Interviewer: The starting design is an antibody Fv against a DUF4232 domain-containing protein from Streptomyces.

Target: MAIEAGSVCTSLTDRRYEVSCGTTAFGDIRYNCTAGQRVRCPRTAAVTLRNVGRIPMAVIVVSGVREGDRRFAPPTALAPGSTVTLRPRPEGGYFFDILVRSVKPGHGVVKVLAVR

Starting design: VH: DVQLQESGPSLVKPSQTLSLTCSVTGDSITNGLWSWIRKFPGNRLEYMGYVDYGGSAYYNPSLKSRISITRDTSKNQYYLDLNSVTTEDTATYYCANRSLDYWGQGTLVTVSA VL: DIVLTQSPATLSVTPGNSVSLSCRASQSVSSVLHWYQQKSHESPRLLIKYASTLESGIPSRFSGSGSGTDFTLSINSVETEDFGMYFCQQEYSSPPTFGGGTKLEIK

A model of the two together, with the target as the first chain:
């Protein structure tokens, strides 16, 4: 399912492994582009998240200039109640995914506030 | 707790397909990103690829023409297929999550005539 | 691919002494560099993530430092259970790559 404003990403306690917050069918975090190198696939410019749970979360942007060049950014801390706006790197590049995980034991919940 | 367990043949002949299964218990594989890693004789480790939430796979370019990583969410398993193997594919194969926090115990696969 | 060069290849140490293991990247990996321990007949165990963050359950005698291209794993007062192989791994740029390892052995 493509993410949109109102979408919720949940990380399980005690696992400490990443959960994808997007659907990466091809080339973009929310657009299900066809295979075959379509250059007109819409690209997500930014996603704004809020930690609506009670535990600290870490979020990782997966982005790059081409499909095979996925880069995993260092984690951005997202404290309970905090908001962050994530963008691909480089700007204007592919926004492949957002990975979320809990930083300590507990049920982690991140809400998508906006998608551009 | 999440646990991963590799299974499959320990001996494969050259030119055949190496096929391995990773069984995941303690969580649904739809909740994570899942990878295969191998360790060659001489302690060289190679990240082979991973399968994402939507079932799409991403591969090390060195293996792209020969590798397939798939999953079966109803069995909570994901799979490695490596085509056209040679003796240079002899290695211990591990399944793990993408960020490599959780590893299986590994399974040695020998490629020989 | 980003090449990670670990040195020394083998490090002999008397238990109780401290050691440092080096990992150098061929180009910047920011702080997205992790350290693993692997003992004989075991799977790798994550020790340090993102250069300096100690994984839960790992003894505090382990620490990590560095960013960009130069990284260090330090072990204060090596204990007998610490002997084995140590690998660095980057996942900043695809494909993820590993260093060649440092064998920590008893002197």
């Amino acid at each position: 399912m493509a993410i949109e404003a109102g979408s919720v990403c949940t990380s399980l306690t005690d696992r400490r492994y990443e959960v994808s917050c997007g659907t990466t069918a091809f080339g973009d975090i929310r657009y299900n582009c066809t295979a075959g190198q379509r250059v007109r696939c819409p690209r997500t410019a930014a996603v704004t998240l809020r930690n609506v749970g009670r535990i600290p979360m870490a979020v990782i942007v997966v982005s790059g200039v081409r499909e095979g060049d996925r880069r995993f950014a260092p984690p951005t801390a997202l404290a309970p109640g905090s908001t962050v706006t994530l963008r691909p790197r480089p700007e204007g590049g592919y926004f492949f995914d957002i990975l979320v995980r809990s930083v300590k034991p507990g049920h982690g919940v991140v809400k998508v506030l906006a998608v551009r | 707790d999440v646990q991963l367990q590799e299974s499959g043949p320990s001996l494969v002949k050259p030119s055949q397909t190496l096929s391995l299964t990773c069984s995941v218990t303690g969580d649904s594989i739809t909740n994570g990103l899942w990878s295969w890693i191998r360790k060659f004789p001489g302690n060289r480790l190679e990240y082979m690829g991973y399968v994402d939430y939507g079932g799409s796979a991403y591969y090390n370019p060195s293996l792209k023409s020969r590798i397939s990583i798939t999953r079966d969410t109803s069995k909570n398993q994901y799979y490695l297929d490596l085509n056209s193997v040679t003796t240079e594919d002899t290695a211990t194969y591990y399944c793990a999550n993408r960020s490599l926090d959780y590893w299986g115990q590994g399974t040695l696969v020998t490629v020989s005539a | 691919d980003i090449v990670l060069t670990q040195s020394p290849a083998t490090l002999s140490v008397t238990p109780g002494n401290s050691v440092s293991l080096s990992c150098r990247a061929s180009q910047s990996v920011s702080s997205v560099l992790h350290w693993y321990q692997q003992k004989s007949h075991e799977s790798p165990r994550l020790l340090i993530k993102y250069a300096s963050t100690l994984e839960s359950g790992i003894p505090s005698r382990f620490s990590g430092s560095g960013s960009g291209t130069d990284f260090t794993l330090s072990i204060n007062s090596v204990e007998t259970e610490d002997f084995g192989m140590y690998f660095c791994q980057q996942e900043y740029s695809s494909p993820p790559t590993f260093g060649g390892g440092t064998k920590l052995e008893i002197k």

How does it sit?

Designer: Every structure and outcome here is computed rather than measured. Numbering is sequential along each chain. Heavy-chain Asp27 and Arg98 form salt bridges with target Arg15 and Glu18 respectively, while heavy-chain Val2, Trp34 and Tyr102 gather around target Tyr17. The light chain lies along the target loop from Arg70 to Pro75.

Interviewer: What does light-chain Y92Q do in CDR-L3?

Designer: Tyr92 shares a backbone hydrogen bond with target Phe72. With the swap, predicted affinity is lower. Glutamine only grazes target Arg71 and Phe72, and the bond between the backbones of light-chain Ser94 and target Arg70 disappears. The ring probably helps keep the loops aligned.

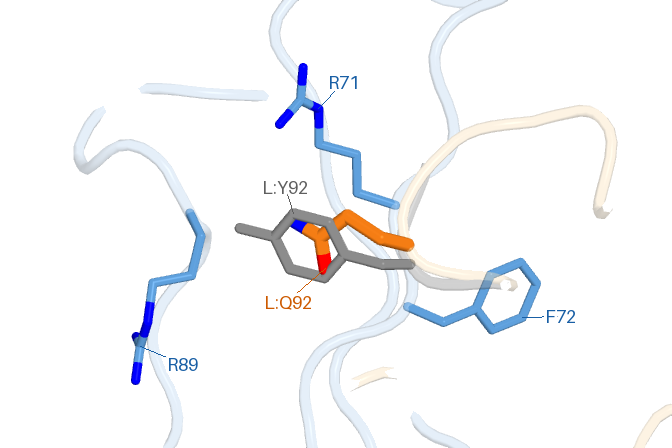
Light-chain Y92Q beside target Arg71, Phe72 and Arg89, with the old side chain gray, the new one orange and the target blue. Dashes in these pictures mark polar contacts in a single prediction; the description keeps to bonds found in a majority of the models.

Interviewer: And heavy-chain S99D, in CDR-H3?

Designer: Ser99 lightly touches target Glu18. This design is inferior by the score. Aspartate gains a salt bridge to target Arg101 but presses against Glu18, where repulsion may outweigh the gain. Heavy-chain Tyr102 also loses its hydrogen bond to target Arg15.

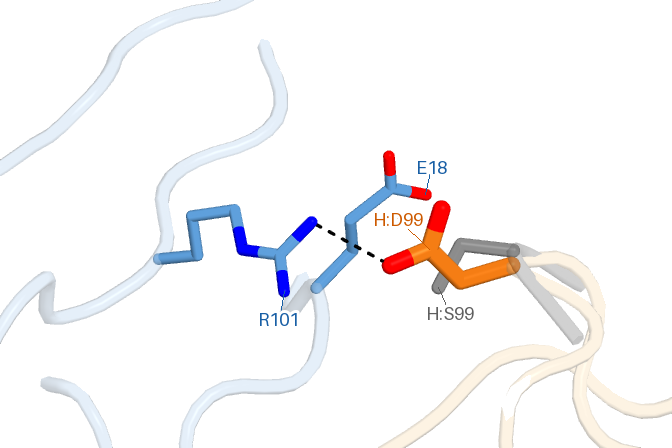
Heavy-chain S99D with target Glu18 and Arg101.

Interviewer: What about light-chain Y50R+Y92V?

Designer: Tyr50, in CDR-L2, rests on target Pro75, and Tyr92 bonds to the backbone of target Phe72. Predicted affinity is far lower, and no reliable pose emerges. Removing both rings may strip support from the target loop, but neither swap can be blamed alone.

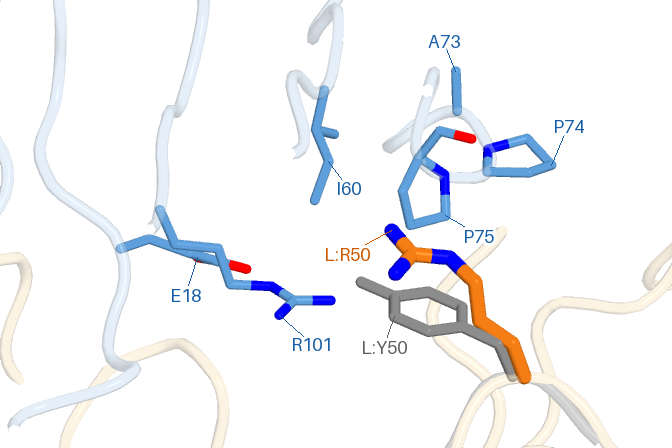
Light-chain Y50R laid onto the earlier pose, near target Pro74, Pro75 and Arg101.

Interviewer: How does light-chain S94R fare?

Designer: Ser94, in CDR-L3, hydrogen-bonds to the backbone of target Arg70. Predicted affinity is higher, so this becomes the working design. Arginine forms a salt bridge with target Glu67 and lies against Arg70 and Phe72, while light-chain Ser93 gains a hydrogen bond to target Arg71. These gains apparently outweigh the like charge of Arg70 and contacts lost by heavy-chain Tyr58 and Tyr102.

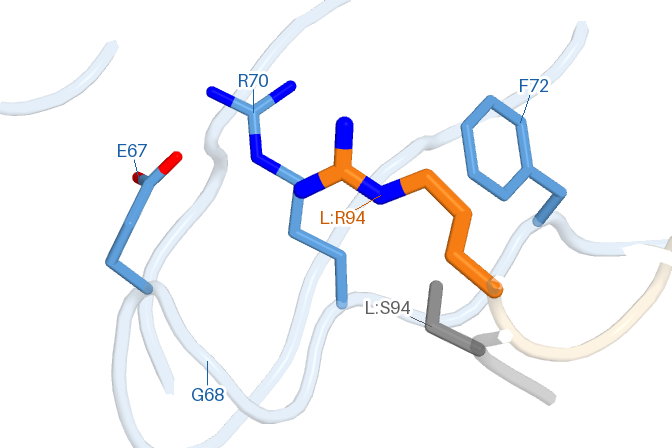
Light-chain S94R with target Glu67, Arg70 and Phe72.

Interviewer: What happens with heavy-chain S99G?

Designer: In the working design, Ser99 hydrogen-bonds to target Arg101. Predicted affinity is essentially unchanged, and serine stays. Glycine just brushes target Glu18, and light-chain Ser93 loses its bond to target Arg71, suggesting that neither hydrogen bond is decisive.

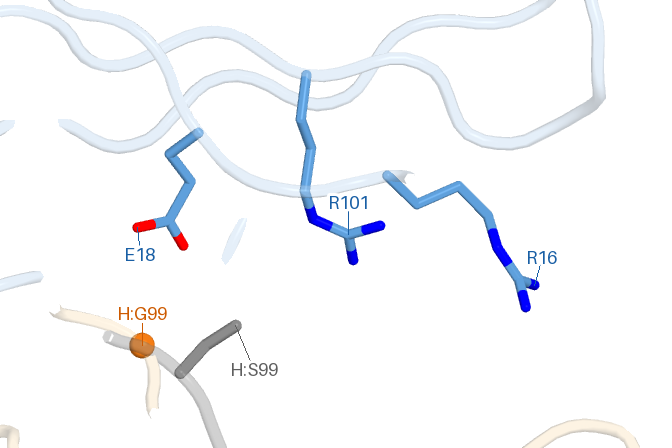
Heavy-chain S99G with target Arg16, Glu18 and Arg101.

Interviewer: And light-chain S30Y, in CDR-L1?

Designer: Ser30 skims target Pro74. The swap is inferior by the score. Tyrosine makes only glancing contact with target Pro74 and Arg89. Elsewhere, light-chain Arg94 gains a bond to the backbone of target Glu67, while heavy-chain Asp1 nears the like charge of target Asp14. These mixed changes offer no clear explanation.

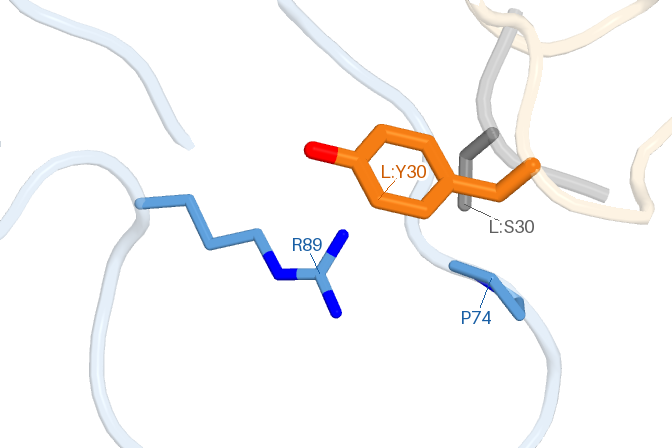
Light-chain S30Y with target Pro74 and Arg89.

Interviewer: What about light-chain V32F, in the same loop?

Designer: Val32 sits against target Pro74. Phenylalanine gives much lower predicted affinity. The complex has no dependable pose, so I can only infer that the ring is too bulky.

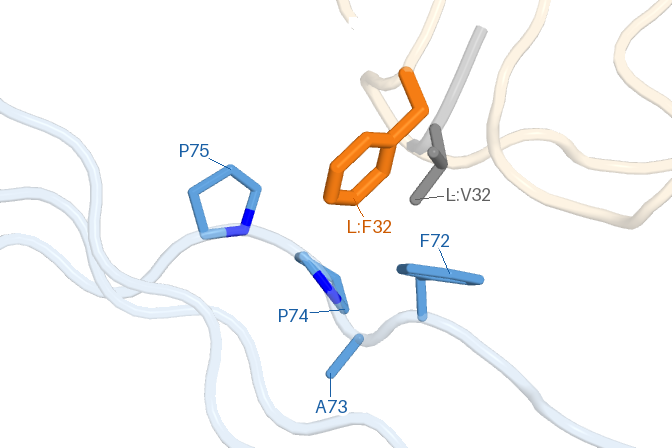
Light-chain V32F with target Phe72, Ala73, Pro74 and Pro75.

Interviewer: What does heavy-chain W34R do?

Designer: Trp34, in CDR-H1, leans on target Tyr17. The design is far inferior by the score and cannot be placed with confidence. Replacing a large aromatic group with a charge may disturb both that contact and the antibody's own packing.

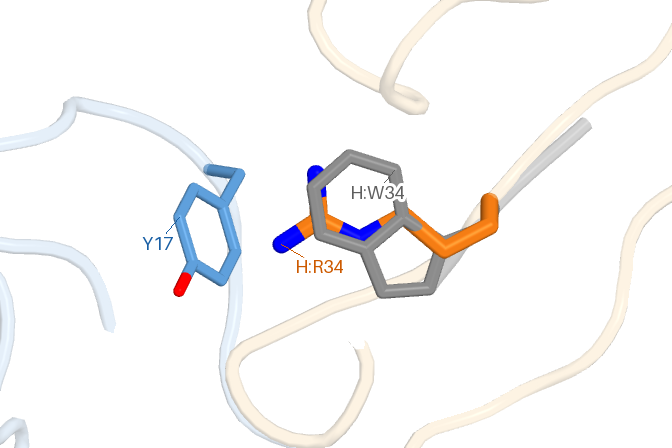
Heavy-chain W34R laid onto the earlier pose, beside target Tyr17.

Interviewer: And heavy-chain D52Y, in CDR-H2?

Designer: Asp52 has no consistent contact with the target. Predicted affinity comes out higher, and the swap joins light-chain S94R in the working design. Tyrosine only grazes target Arg70, so the contacts do not explain the gain.

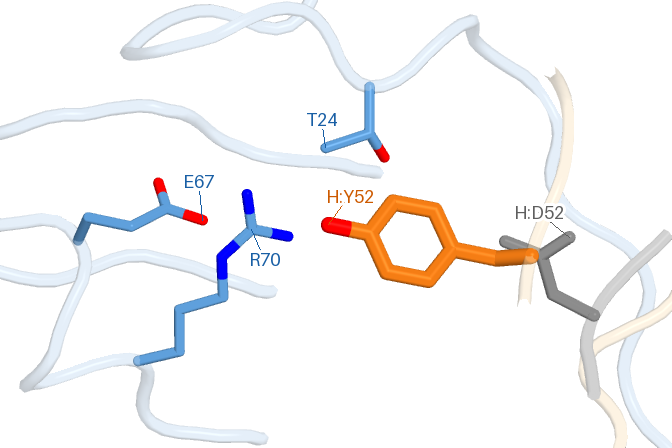
Heavy-chain D52Y with target Thr24, Glu67 and Arg70.

Interviewer: How about heavy-chain R98I?

Designer: Arg98, in CDR-H3, pairs with target Glu18 and lies against Phe72. Predicted affinity is far lower, with no trustworthy pose. Isoleucine cannot form that salt bridge, which is probably an anchor for the interface.

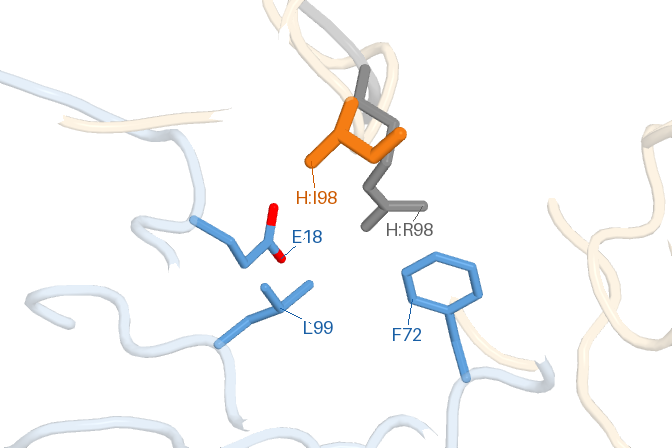
Heavy-chain R98I with target Glu18, Phe72 and Leu99.

Interviewer: What comes of heavy-chain Y52I?

Designer: Tyr52 has just its faint contact with target Arg70. By the score, isoleucine is far inferior. It finds no stable target contact, and the design suffers even though light-chain Lys49 no longer sits near the like charge of target Arg101. A short, branched side chain may lack the ring's reach.

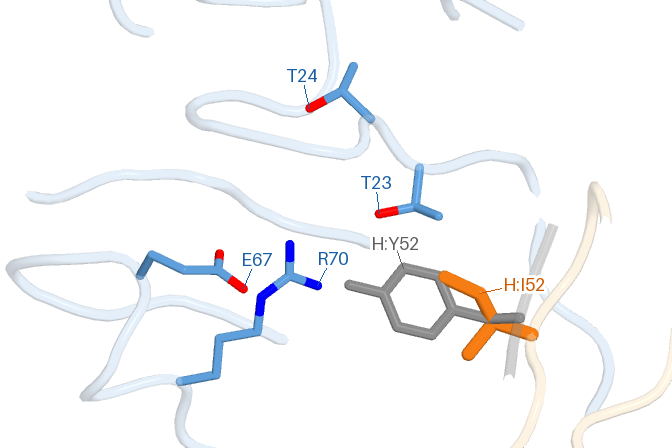
Heavy-chain Y52I with target Thr23, Thr24, Glu67 and Arg70.

Interviewer: And heavy-chain S28Q+Y102W together?

Designer: Ser28, in CDR-H1, brushes target Tyr17. Tyr102, in CDR-H3, rests on that same residue and now bonds to the backbone of target Arg16. The pair is superior by the score, and both enter the working design. Trp102 lies against Arg16, while Gln28 has no lasting contact.

Heavy-chain Asp27 and Tyr52 gain packing on target Thr13 and Ser20 respectively. Heavy-chain Val2 and Asp27 lose contacts with target Tyr17, and heavy-chain Asn31 loses a backbone bond to target Ser20. Tryptophan's broad ring plausibly suits arginine, but the two swaps cannot be credited separately.

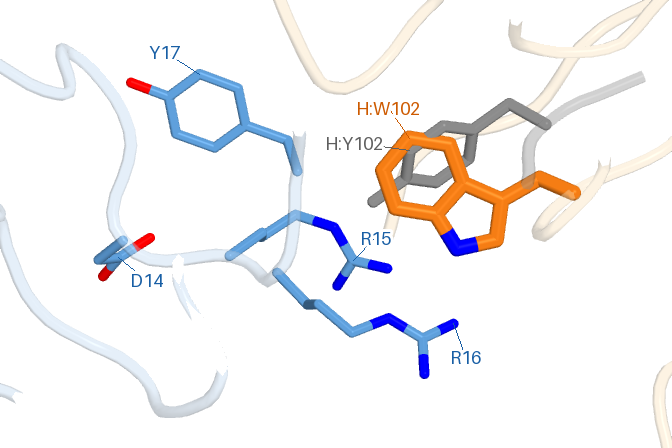
Heavy-chain Y102W with target Asp14, Arg15, Arg16 and Tyr17.

Interviewer: What does light-chain V32Y do?

Designer: Val32 still rests on target Pro74. Predicted affinity is much lower with tyrosine. It keeps that contact, but the pose shifts: the heavy chain gains packing on target Tyr17 and Phe72 and loses it on Thr13 and Ser20. As with phenylalanine, the ring seems too large for this spot.

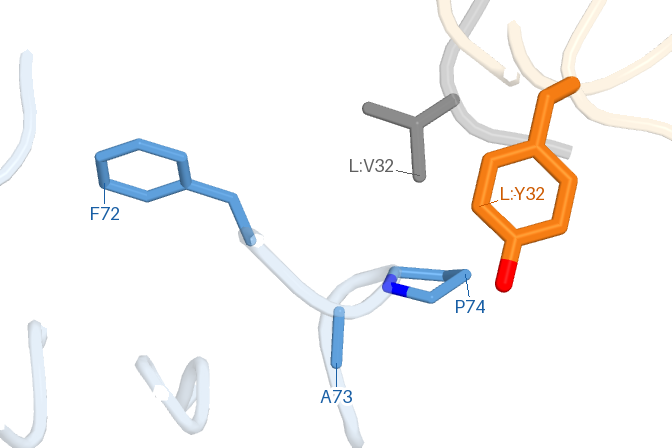
Light-chain V32Y with target Phe72, Ala73 and Pro74.

Interviewer: And light-chain Y92L?

Designer: Tyr92 now lies against target Arg71 and Phe72, besides making its backbone bond. The design is far inferior by the score. Leucine keeps the bond and the Arg71 contact but loses the packing on Phe72, and light-chain Ser30 comes off target Pro74. Taken with glutamine, this suggests that the aromatic ring matters.

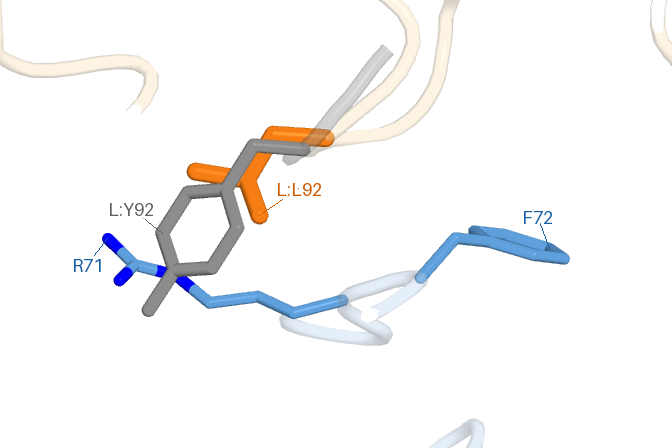
Light-chain Y92L with target Arg71 and Phe72.

Interviewer: What about heavy-chain S99Y?

Designer: Here Ser99 only skims target Glu18 and Arg101. The swap leaves predicted affinity far lower. Tyrosine presses on both and hydrogen-bonds to Arg101, but heavy-chain Asp101 loses its salt bridge to that arginine. The added bulk probably displaces a more valuable interaction.

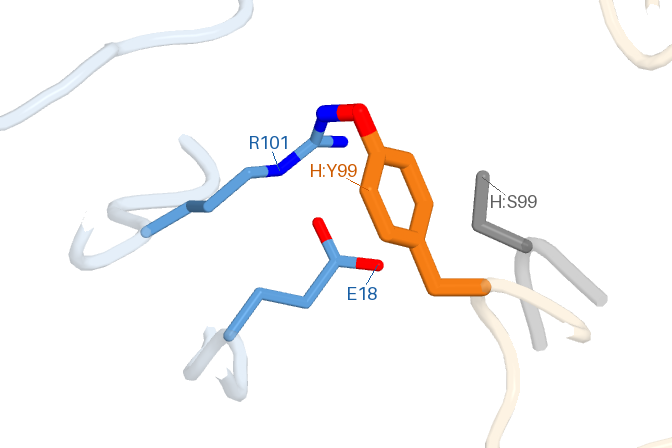
Heavy-chain S99Y with target Glu18 and Arg101.

Interviewer: And heavy-chain Y52D, restoring the starting residue?

Designer: Tyr52 now nestles against target Ser20 and Thr23. With aspartate, predicted affinity is much lower. It scarcely reaches Thr23, which supports the idea that the ring covers a surface shorter side chains miss.

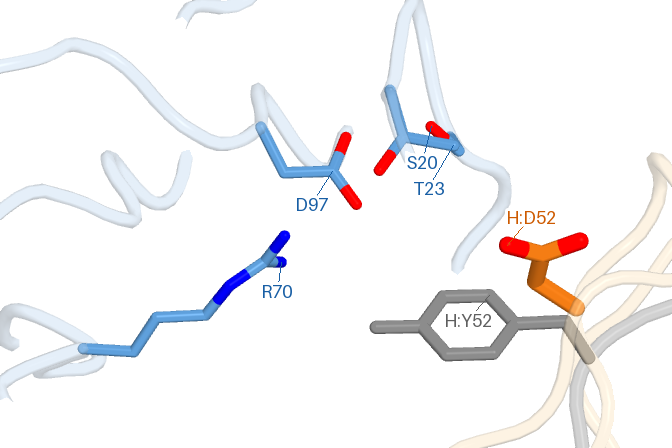
Heavy-chain Y52D with target Ser20, Thr23, Arg70 and Asp97.

Interviewer: Which design is best overall?

Designer: The one carrying light-chain S94R and heavy-chain S28Q+D52Y+Y102W. Its predicted affinity is far higher than the starting design's, and its interface is modelled with confidence.

Final design: VH: DVQLQESGPSLVKPSQTLSLTCSVTGDQITNGLWSWIRKFPGNRLEYMGYVYYGGSAYYNPSLKSRISITRDTSKNQYYLDLNSVTTEDTATYYCANRSLDWWGQGTLVTVSA VL: DIVLTQSPATLSVTPGNSVSLSCRASQSVSSVLHWYQQKSHESPRLLIKYASTLESGIPSRFSGSGSGTDFTLSINSVETEDFGMYFCQQEYSRPPTFGGGTKLEIK

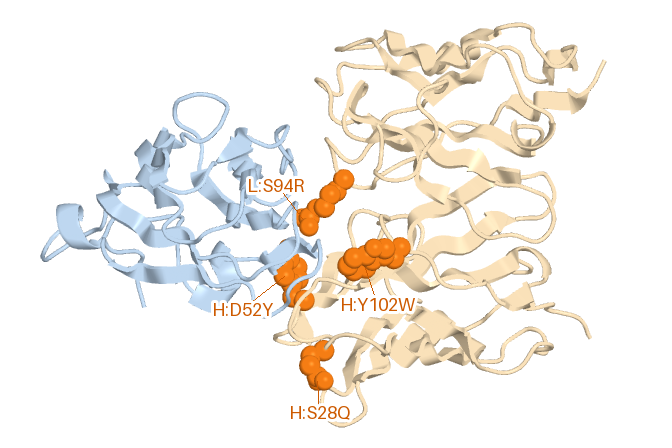
The whole final complex, with the target pale blue, the binder pale orange and the side chains that differ from the start as orange spheres.

Interviewer: So what does this target want from a binder?

Designer: The predictions favor complementary charges: heavy-chain Arg98 for target Glu18, heavy-chain Asp101 for target Arg101, and light-chain Arg94 for target Glu67. Heavy-chain Asp1 and light-chain Glu55 also pair with target Arg15 and Arg16, though no swap probes them.

They favor aromatic rings at light-chain 92, against target Arg71 and Phe72, and at heavy-chain 52, against target Ser20 and Thr23. Heavy-chain Trp34 is worth keeping, while the evidence for heavy-chain Trp102 and light-chain Tyr50 comes only from paired swaps.

They also favor small side chains in two places: valine at light-chain 32, beside target Pro74, and serine or glycine at heavy-chain 99. They disfavor rings at either position, and a negative charge next to target Glu18.